The binder covers a mostly helical surface of the acyl carrier protein AcpP. Along it, exposed leucine, valine and methionine side chains lie among a serine, a threonine and many aspartates and glutamates, making a greasy strip in negatively charged surroundings. The binder is an antibody Fv with a heavy chain (HC) and a light chain (LC). Every structure and every change in binding described here comes from computation, with nothing measured.

The AcpP sequence: MSDIAERVKKIVIDHLGVDAEKVSEGASFIDDLGADSLDTVELVMAFEEEFGVEIPDDAADSILTVGDAVKFIEKAQA

The starting antibody: VH: EVQLQESGPSLVKPSQTLSLTCSVTGDSITSGLWNWIRKFPGNKLEYMGYIIYGGSTYYNPSLESRISITRDTSKNQYYLQLNSVTTEDTATYFCARIARHGSLGYWGQGTTLTVSS VL: QAVVTQESALTTSPGETVTLTCRSSTGAVTDLERVNWVQEKPDHLFTGLIGGGGNRAPGVPARFSGSLIGDKAALTITGAQTEDEAIYFCALWHNDLWVFGGGTKLTVL

Structure prediction before any mutation:
Amino acid sequence: MSDIAERVKKIVIDHLGVDAEKVSEGASFIDDLGADSLDTVELVMAFEEEFGVEIPDDAADSILTVGDAVKFIEKAQA
Amino acid sequence: EVQLQESGPSLVKPSQTLSLTCSVTGDSITSGLWNWIRKFPGNKLEYMGYIIYGGSTYYNPSLESRISITRDTSKNQYYLQLNSVTTEDTATYFCARIARHGSLGYWGQGTTLTVSS
Amino acid sequence: QAVVTQESALTTSPGETVTLTCRSSTGAVTDLERVNWVQEKPDHLFTGLIGGGGNRAPGVPARFSGSLIGDKAALTITGAQTEDEAIYFCALWHNDLWVFGGGTKLTVL
């Protein structure tokens, strides 16, 4: 698991209060991890702060899984 | 520091449409959850709705037929439109932004609207 | 729709500890409701005090703390000061909607 992936997973665990075992790259924030609309906003804000990136509207709408977030951040920091 | 400021008319006649602007500085409205809240005479607060970073909106069901929240990202502004107002819509209207960890930490100064003939 | 109930008014004195409560008609208040406390001072000056998990907003004095006590949310002011005289609202996140309580008028004499 990459450094970015580990940091994303930690943010997700901390913000959603879910078991680490449930936080796989394929895990959907809403369907698998129980996130609501406010959770997704808080997660995007936490990702921007942690990684020093901006997540534009259309990208944020496409970030539905843990893996989506990791891929976006890896590309934004490349 | 995020700062929000409401602007719009102070008096509107019944059946007209209320239009308010929230001007935001210190952060981009393409990130976060941007809210409209109103306070009635008698100190009751009502949450009206929000627009999020992707442009999706959610409205209080009690207002759903009359409310519209929109934005202009190039001006860093978001807007409230409330159709067919009555005297029951007389209130002070606030825009507000969710702070880190989900608090309603940032509020505008409010703008008072009176609906009267 | 959830109904959020707060004390209508409380009176305290400088230096005293006072606790304001916030109750939900839907049941016990938990972390899922992301309890928020906001303060209103004259001229419609609203300030967020406490967010989800009891986290104090930046710049809020340490005398303010948020907690869950029994089935209710609580805002505790430890060592109340005269400038704490204000109206305090709690808000609970239910079904993608903030639901506000009726507010507690705190008088500090």

Numbering runs sequentially along each chain. Antibody residues carry HC or LC, and residues without that prefix belong to AcpP. Each trial is compared with the parent, the best design up to that point. The first parent is the starting antibody, whose placement on the target is uncertain.

## Trial 1: LC 93

What follows from changing W to H at position 93, in LC CDR3? The variant ranks worse and is set aside. Histidine offers a smaller, more polar ring than tryptophan, but neither design docks reliably, so no particular contact can be blamed.

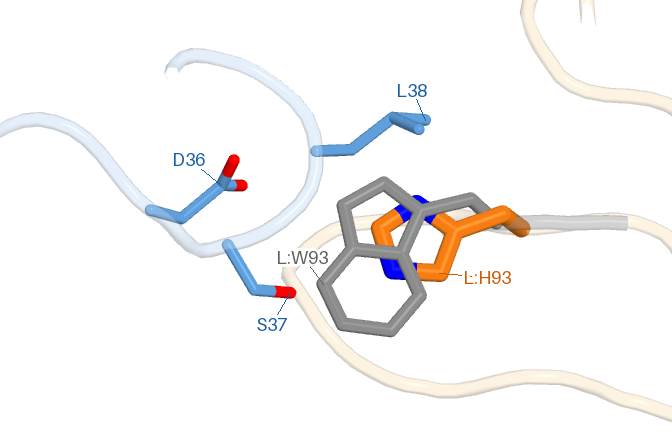
W to H at LC 93 near target D36, S37 and L38, with the old binder laid onto the new pose, the old side chain gray, the new one orange and target residues blue. The close-ups each come from a single predicted structure, whose polar contacts are dashed; only those that persist from model to model count as bonds in the text.

## Trial 2: HC 33

How does L to V at position 33, in HC CDR1, fare? It is predicted to bind worse, so leucine stays. Valine is shorter and branches close to the backbone. Lost reach may matter, though both poses are too uncertain to show it.

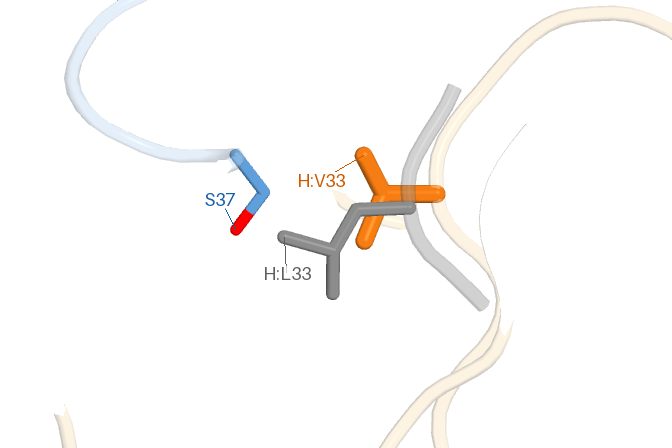
L to V at HC 33 near target S37, with the old binder laid onto the new pose.

## Trial 3: HC 33

And if the replacement is L to Y at position 33 of HC? This too is expected to reduce affinity. The pose remains unsettled, leaving no contacts to interpret. Neither a shorter side chain nor a bulky aromatic one improves on leucine.

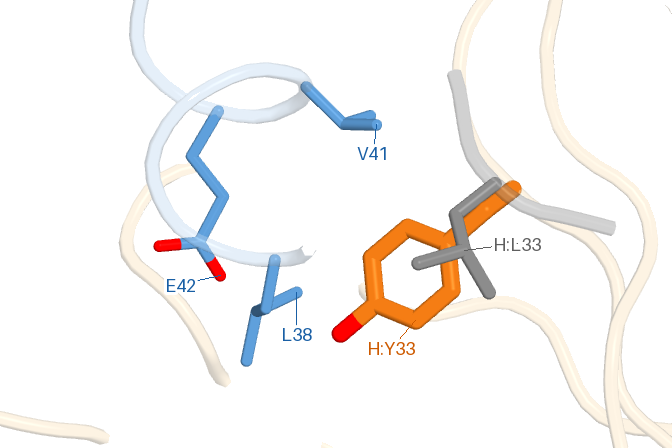
L to Y at HC 33, shown with target L38, V41 and E42.

## Trial 4: HC 53

What does Y to S at position 53, in HC CDR2, do? The design ranks about the same, and the parent stands. The variant can be placed on the target, with HC S53 just brushing D57, A60 and D61. Since the parent cannot be placed reliably, what the tyrosine does there is unclear.

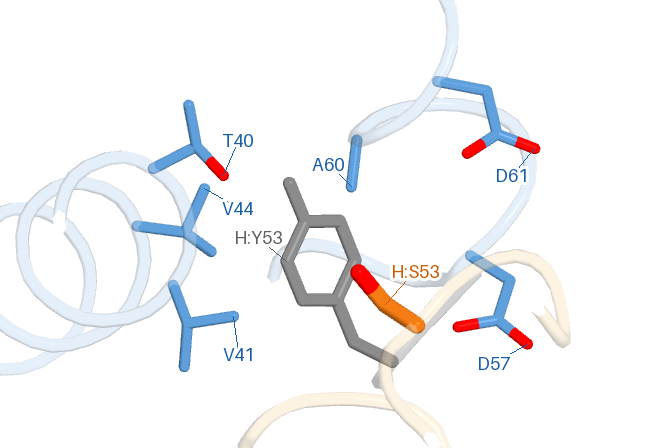
Y to S at HC 53, shown with target T40, V41, V44, D57, A60 and D61.

## Trial 5: HC 54

Next door in HC CDR2, what comes of G to N at position 54? Binding is predicted to be worse. Glycine allows tight turns and close approaches that a side chain can hinder. That may apply here, but neither design has a dependable pose.

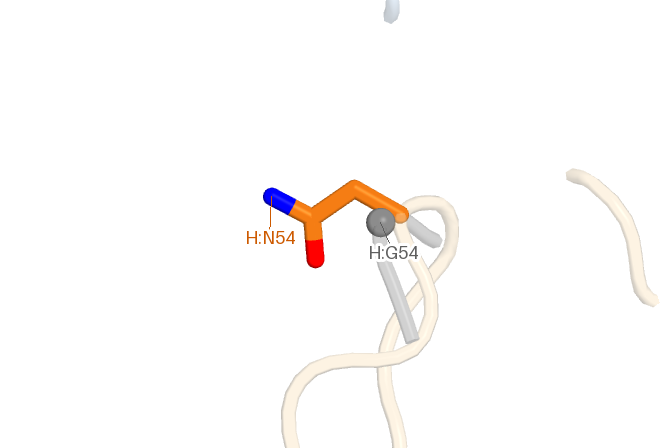
G to N at HC 54, with the old binder laid onto the new pose and no target residue close enough to draw.

## Trial 6: HC 104

How does HC CDR3 respond to L to I at position 104? The ranking is essentially unchanged, and leucine is retained. The replacement moves a branch while preserving size and hydrophobicity, and the docking stays uncertain.

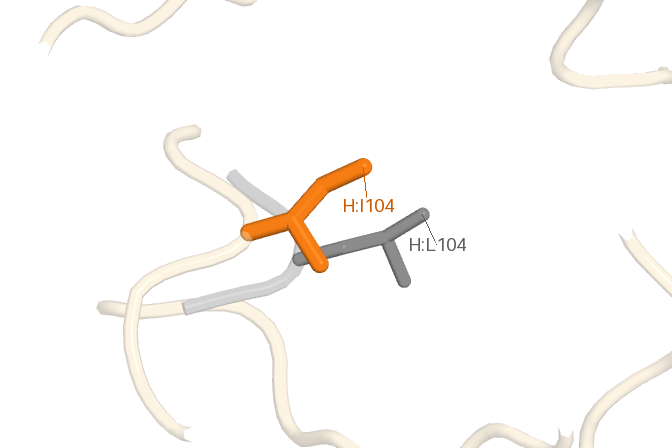
L to I at HC 104, with no target residue close enough to draw.

## Trial 7: HC 33

What about L to M at position 33, back in HC CDR1? This variant is predicted to bind better and becomes the parent. The complex now has a well-defined pose, in which HC M33 rests against L38 and V41. Methionine is long, unbranched and flexible, so it plausibly fits this hydrophobic patch in a way that leucine, valine and tyrosine cannot.

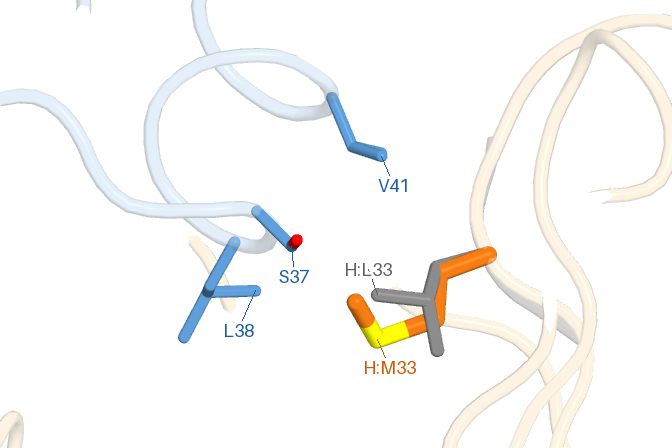
L to M at HC 33, shown with target S37, L38 and V41.

## Trial 8: HC 100

What is the effect of R to M at position 100, in HC CDR3? Predicted binding hardly moves, so arginine stays. HC R100 both lies against E49 and forms a salt bridge with it, while methionine keeps only the packing. A hydrogen bond from HC S31 to E48 also disappears. These polar contacts seem to be worth little, perhaps because water competes for them.

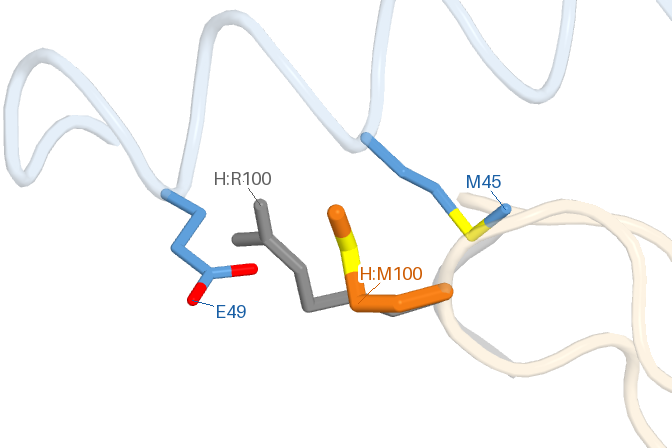
R to M at HC 100, shown with target M45 and E49.

## Trial 9: LC 93

How does W to K at position 93 of LC compare with the parent? It ranks far worse and is dropped. LC W93 hydrogen-bonds to D36 and leans on L38, whereas the lysine variant has no reliable pose. A positive charge might seem suited to an acidic target, but lysine lacks tryptophan's broad ring. With histidine also ranking worse, the position appears to need a large aromatic surface.

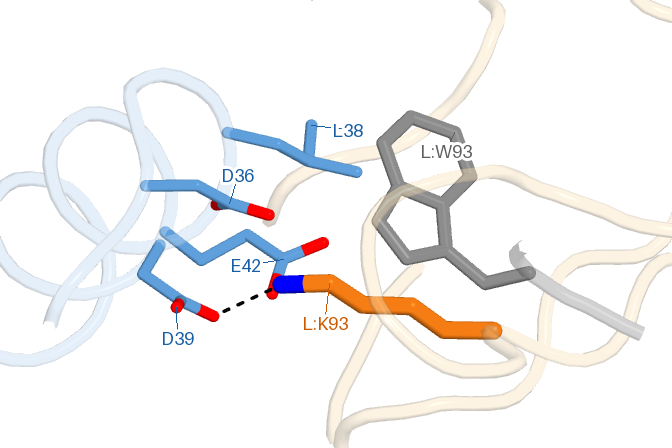
W to K at LC 93, shown with target D36, L38, D39 and E42.

## Trial 10: HC 50 and LC 34

What happens when Y to L at position 50 of HC CDR2 is paired with R to S at position 34 of LC CDR1? The pair is expected to reduce affinity sharply, and neither is kept. In the parent, HC Y50 hydrogen-bonds to S37, while LC R34 forms salt bridges with D36 and D39 and contacts L38. Leucine cannot make that hydrogen bond, serine has neither arginine's charge nor its reach, and the pose becomes uncertain. The loss cannot be assigned to either replacement alone.

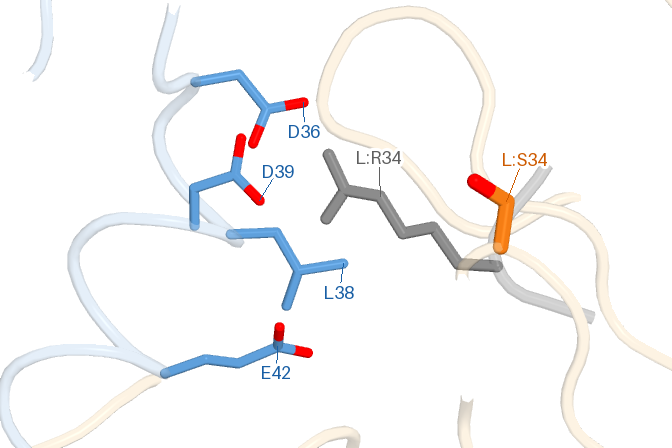
R to S at LC 34 near target D36, L38, D39 and E42, with the variant laid onto the earlier design's pose.

## Trial 11: HC 54

Where does G to V at position 54 of HC leave the design? It is predicted to bind worse, so glycine remains. The backbone of HC G54 hydrogen-bonds to D57, and with valine the complex no longer docks convincingly. Asparagine also ranked worse here, suggesting that a side chain crowds the target or disturbs the turn that presents this backbone.

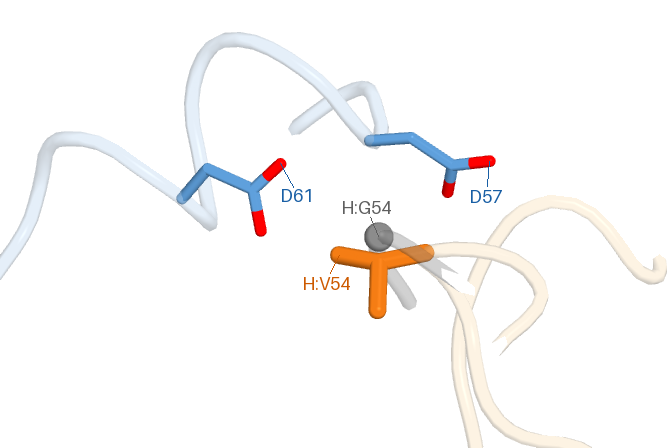
G to V at HC 54, shown with target D57 and D61.

## Trial 12: HC 31

What does S to G at position 31, in HC CDR1, bring? The variant ranks level with the parent and is not adopted. Serine's hydrogen bond to E48 goes, glycine only grazes D57, and HC Y53 gains packing against T40. As in trial 8, the bond to E48 looks dispensable, though the new packing could offset its loss.

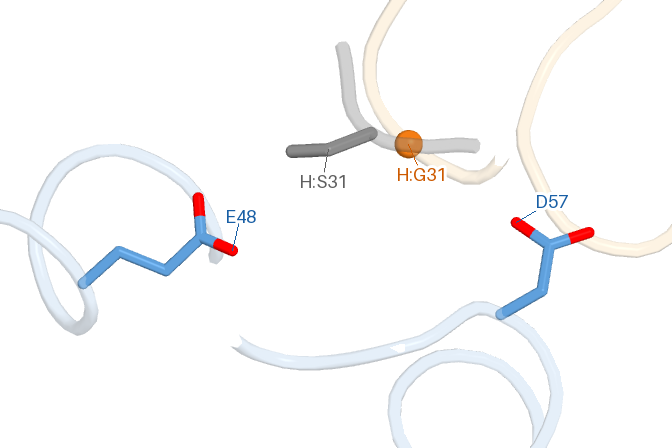
S to G at HC 31, shown with target E48 and D57.

## Trial 13: HC 50

How does Y to H at position 50 of HC turn out? It is expected to enhance affinity and is carried forward. Histidine preserves the hydrogen bond to S37 with a shorter side chain. Around it, HC Y53 gains packing with T40, HC Y58 with S37, and LC W93 with D36, although LC R34 loses its salt bridge to D36. The smaller ring may let its neighbors settle closer to the target.

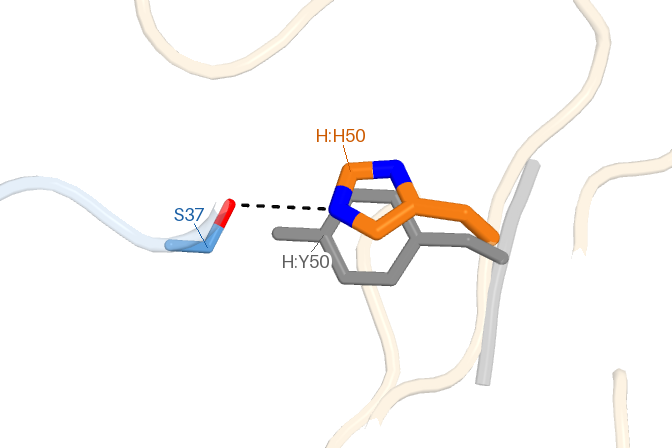
Y to H at HC 50, shown with target S37.

## Trial 14: HC 53

What results from Y to H at position 53 of HC? The variant ranks better and takes over as parent. Tyrosine hydrogen-bonds to T40 and lies against T40, V41, V44 and A60. Histidine keeps the packing with T40, V41 and A60 but gives up the rest, so the contacts do not explain the gain. A compact ring may simply fit more comfortably, while serine, neutral in an earlier parent, may be too small to add anything.

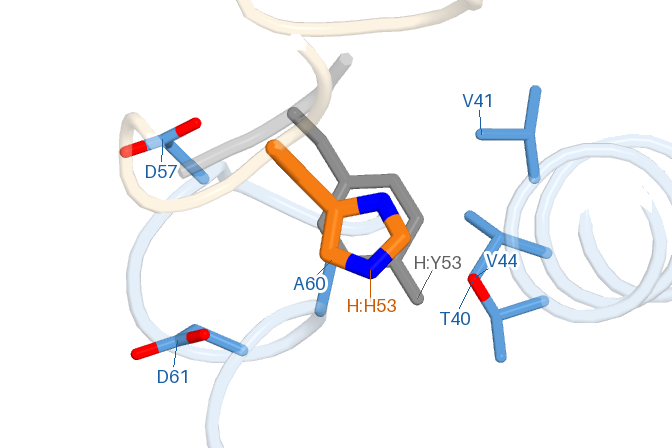
Y to H at HC 53, shown with target T40, V41, V44, D57, A60 and D61.

## Trial 15: HC 99

What comes of A to P at position 99, in HC CDR3? No appreciable change in binding is predicted, and the parent stands. Neither residue makes lasting contact with the target, and the loop apparently tolerates proline's more restricted backbone.

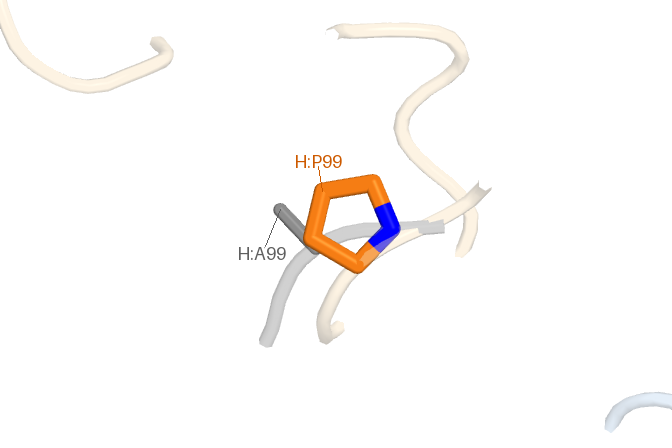
A to P at HC 99, with no target residue close enough to draw.

## Trial 16: HC 56 and HC 99

How does HC fare with S to R at position 56, in CDR2, together with A to G at position 99? The combination is predicted to bind better, and both replacements pass into the parent. Neither original residue holds a steady contact with the target. Now HC R56 forms a salt bridge with D61 and HC G99 lightly touches M45, while HC I98 and LC W98 lose their packing with L38. The new charge pair is a plausible contributor, but glycine may also alter its loop, and neither replacement is tested alone.

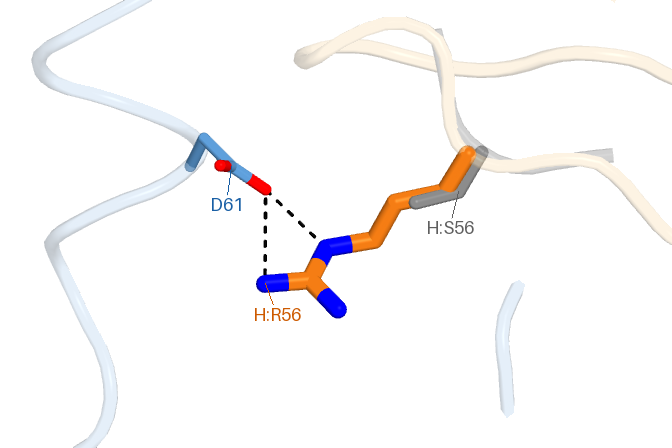
S to R at HC 56, shown with target D61.

## Trial 17: LC 33

What is the outcome of E to R at position 33, in LC CDR1? It ranks worse, so glutamate stays. LC E33 has no persistent target contact, whereas arginine hydrogen-bonds to the backbone of H15. HC M33 gains packing with V41 and LC W98 with L38, but LC R34 loses its salt bridge to E42. Adjacent arginines may repel each other, disturbing a charge pair worth more than the new contacts.

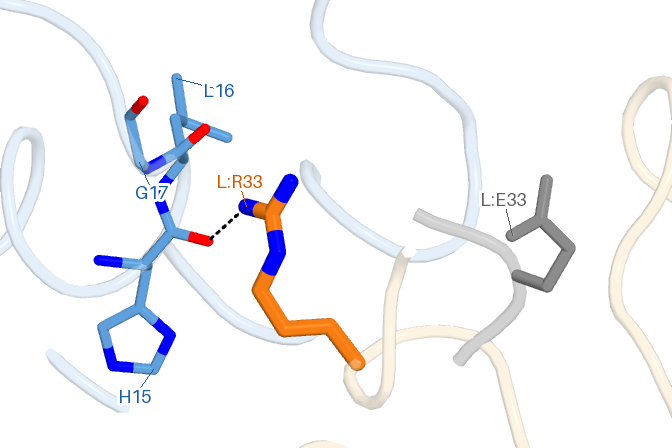
E to R at LC 33 near target H15, L16 and G17, with the old binder laid onto the new pose.

## What the AcpP surface asks for

The best design overall comes from trial 16. It carries HC M33, H50, H53, R56 and G99 with an unchanged LC, ranks far better than the start, and has a confidently predicted interface.

Its sequence: VH: EVQLQESGPSLVKPSQTLSLTCSVTGDSITSGMWNWIRKFPGNKLEYMGHIIHGGRTYYNPSLESRISITRDTSKNQYYLQLNSVTTEDTATYFCARIGRHGSLGYWGQGTTLTVSS VL: QAVVTQESALTTSPGETVTLTCRSSTGAVTDLERVNWVQEKPDHLFTGLIGGGGNRAPGVPARFSGSLIGDKAALTITGAQTEDEAIYFCALWHNDLWVFGGGTKLTVL

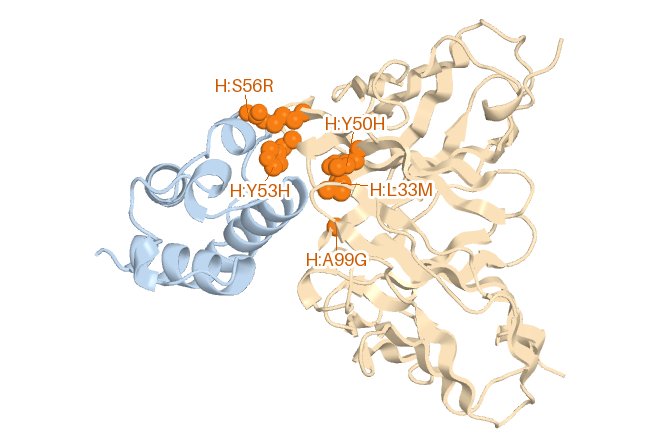
The whole final complex, with the target pale blue, the binder pale orange and side chains that differ from the start shown as orange spheres.

Over the hydrophobic strip, the predictions favor a flexible methionine at HC 33 and a broad tryptophan at LC 93, both against L38, with the tryptophan also hydrogen-bonding to D36. They favor compact histidines at HC 50, bonding to S37, and at HC 53, against T40, V41 and A60. HC I52, HC Y58 and LC D96 also meet S37, and HC T30 meets D57, though these positions are untested.

Around the strip, the favored design pairs arginines with particular acids: LC R34 with D39 and E42, HC R56 with D61, and framework HC R71 with D57. None of these is varied alone. Glycine is preferred at HC 54, where the backbone bonds to D57.

The predictions argue against valine or tyrosine at HC 33, asparagine or valine at HC 54, histidine or lysine at LC 93, and removing HC 50's hydrogen bond together with LC 34's charge. They also disfavor arginine at LC 33: even on this acidic target, added positive charge seems useful only where it reaches a carboxylate and leaves its neighbors' contacts in place.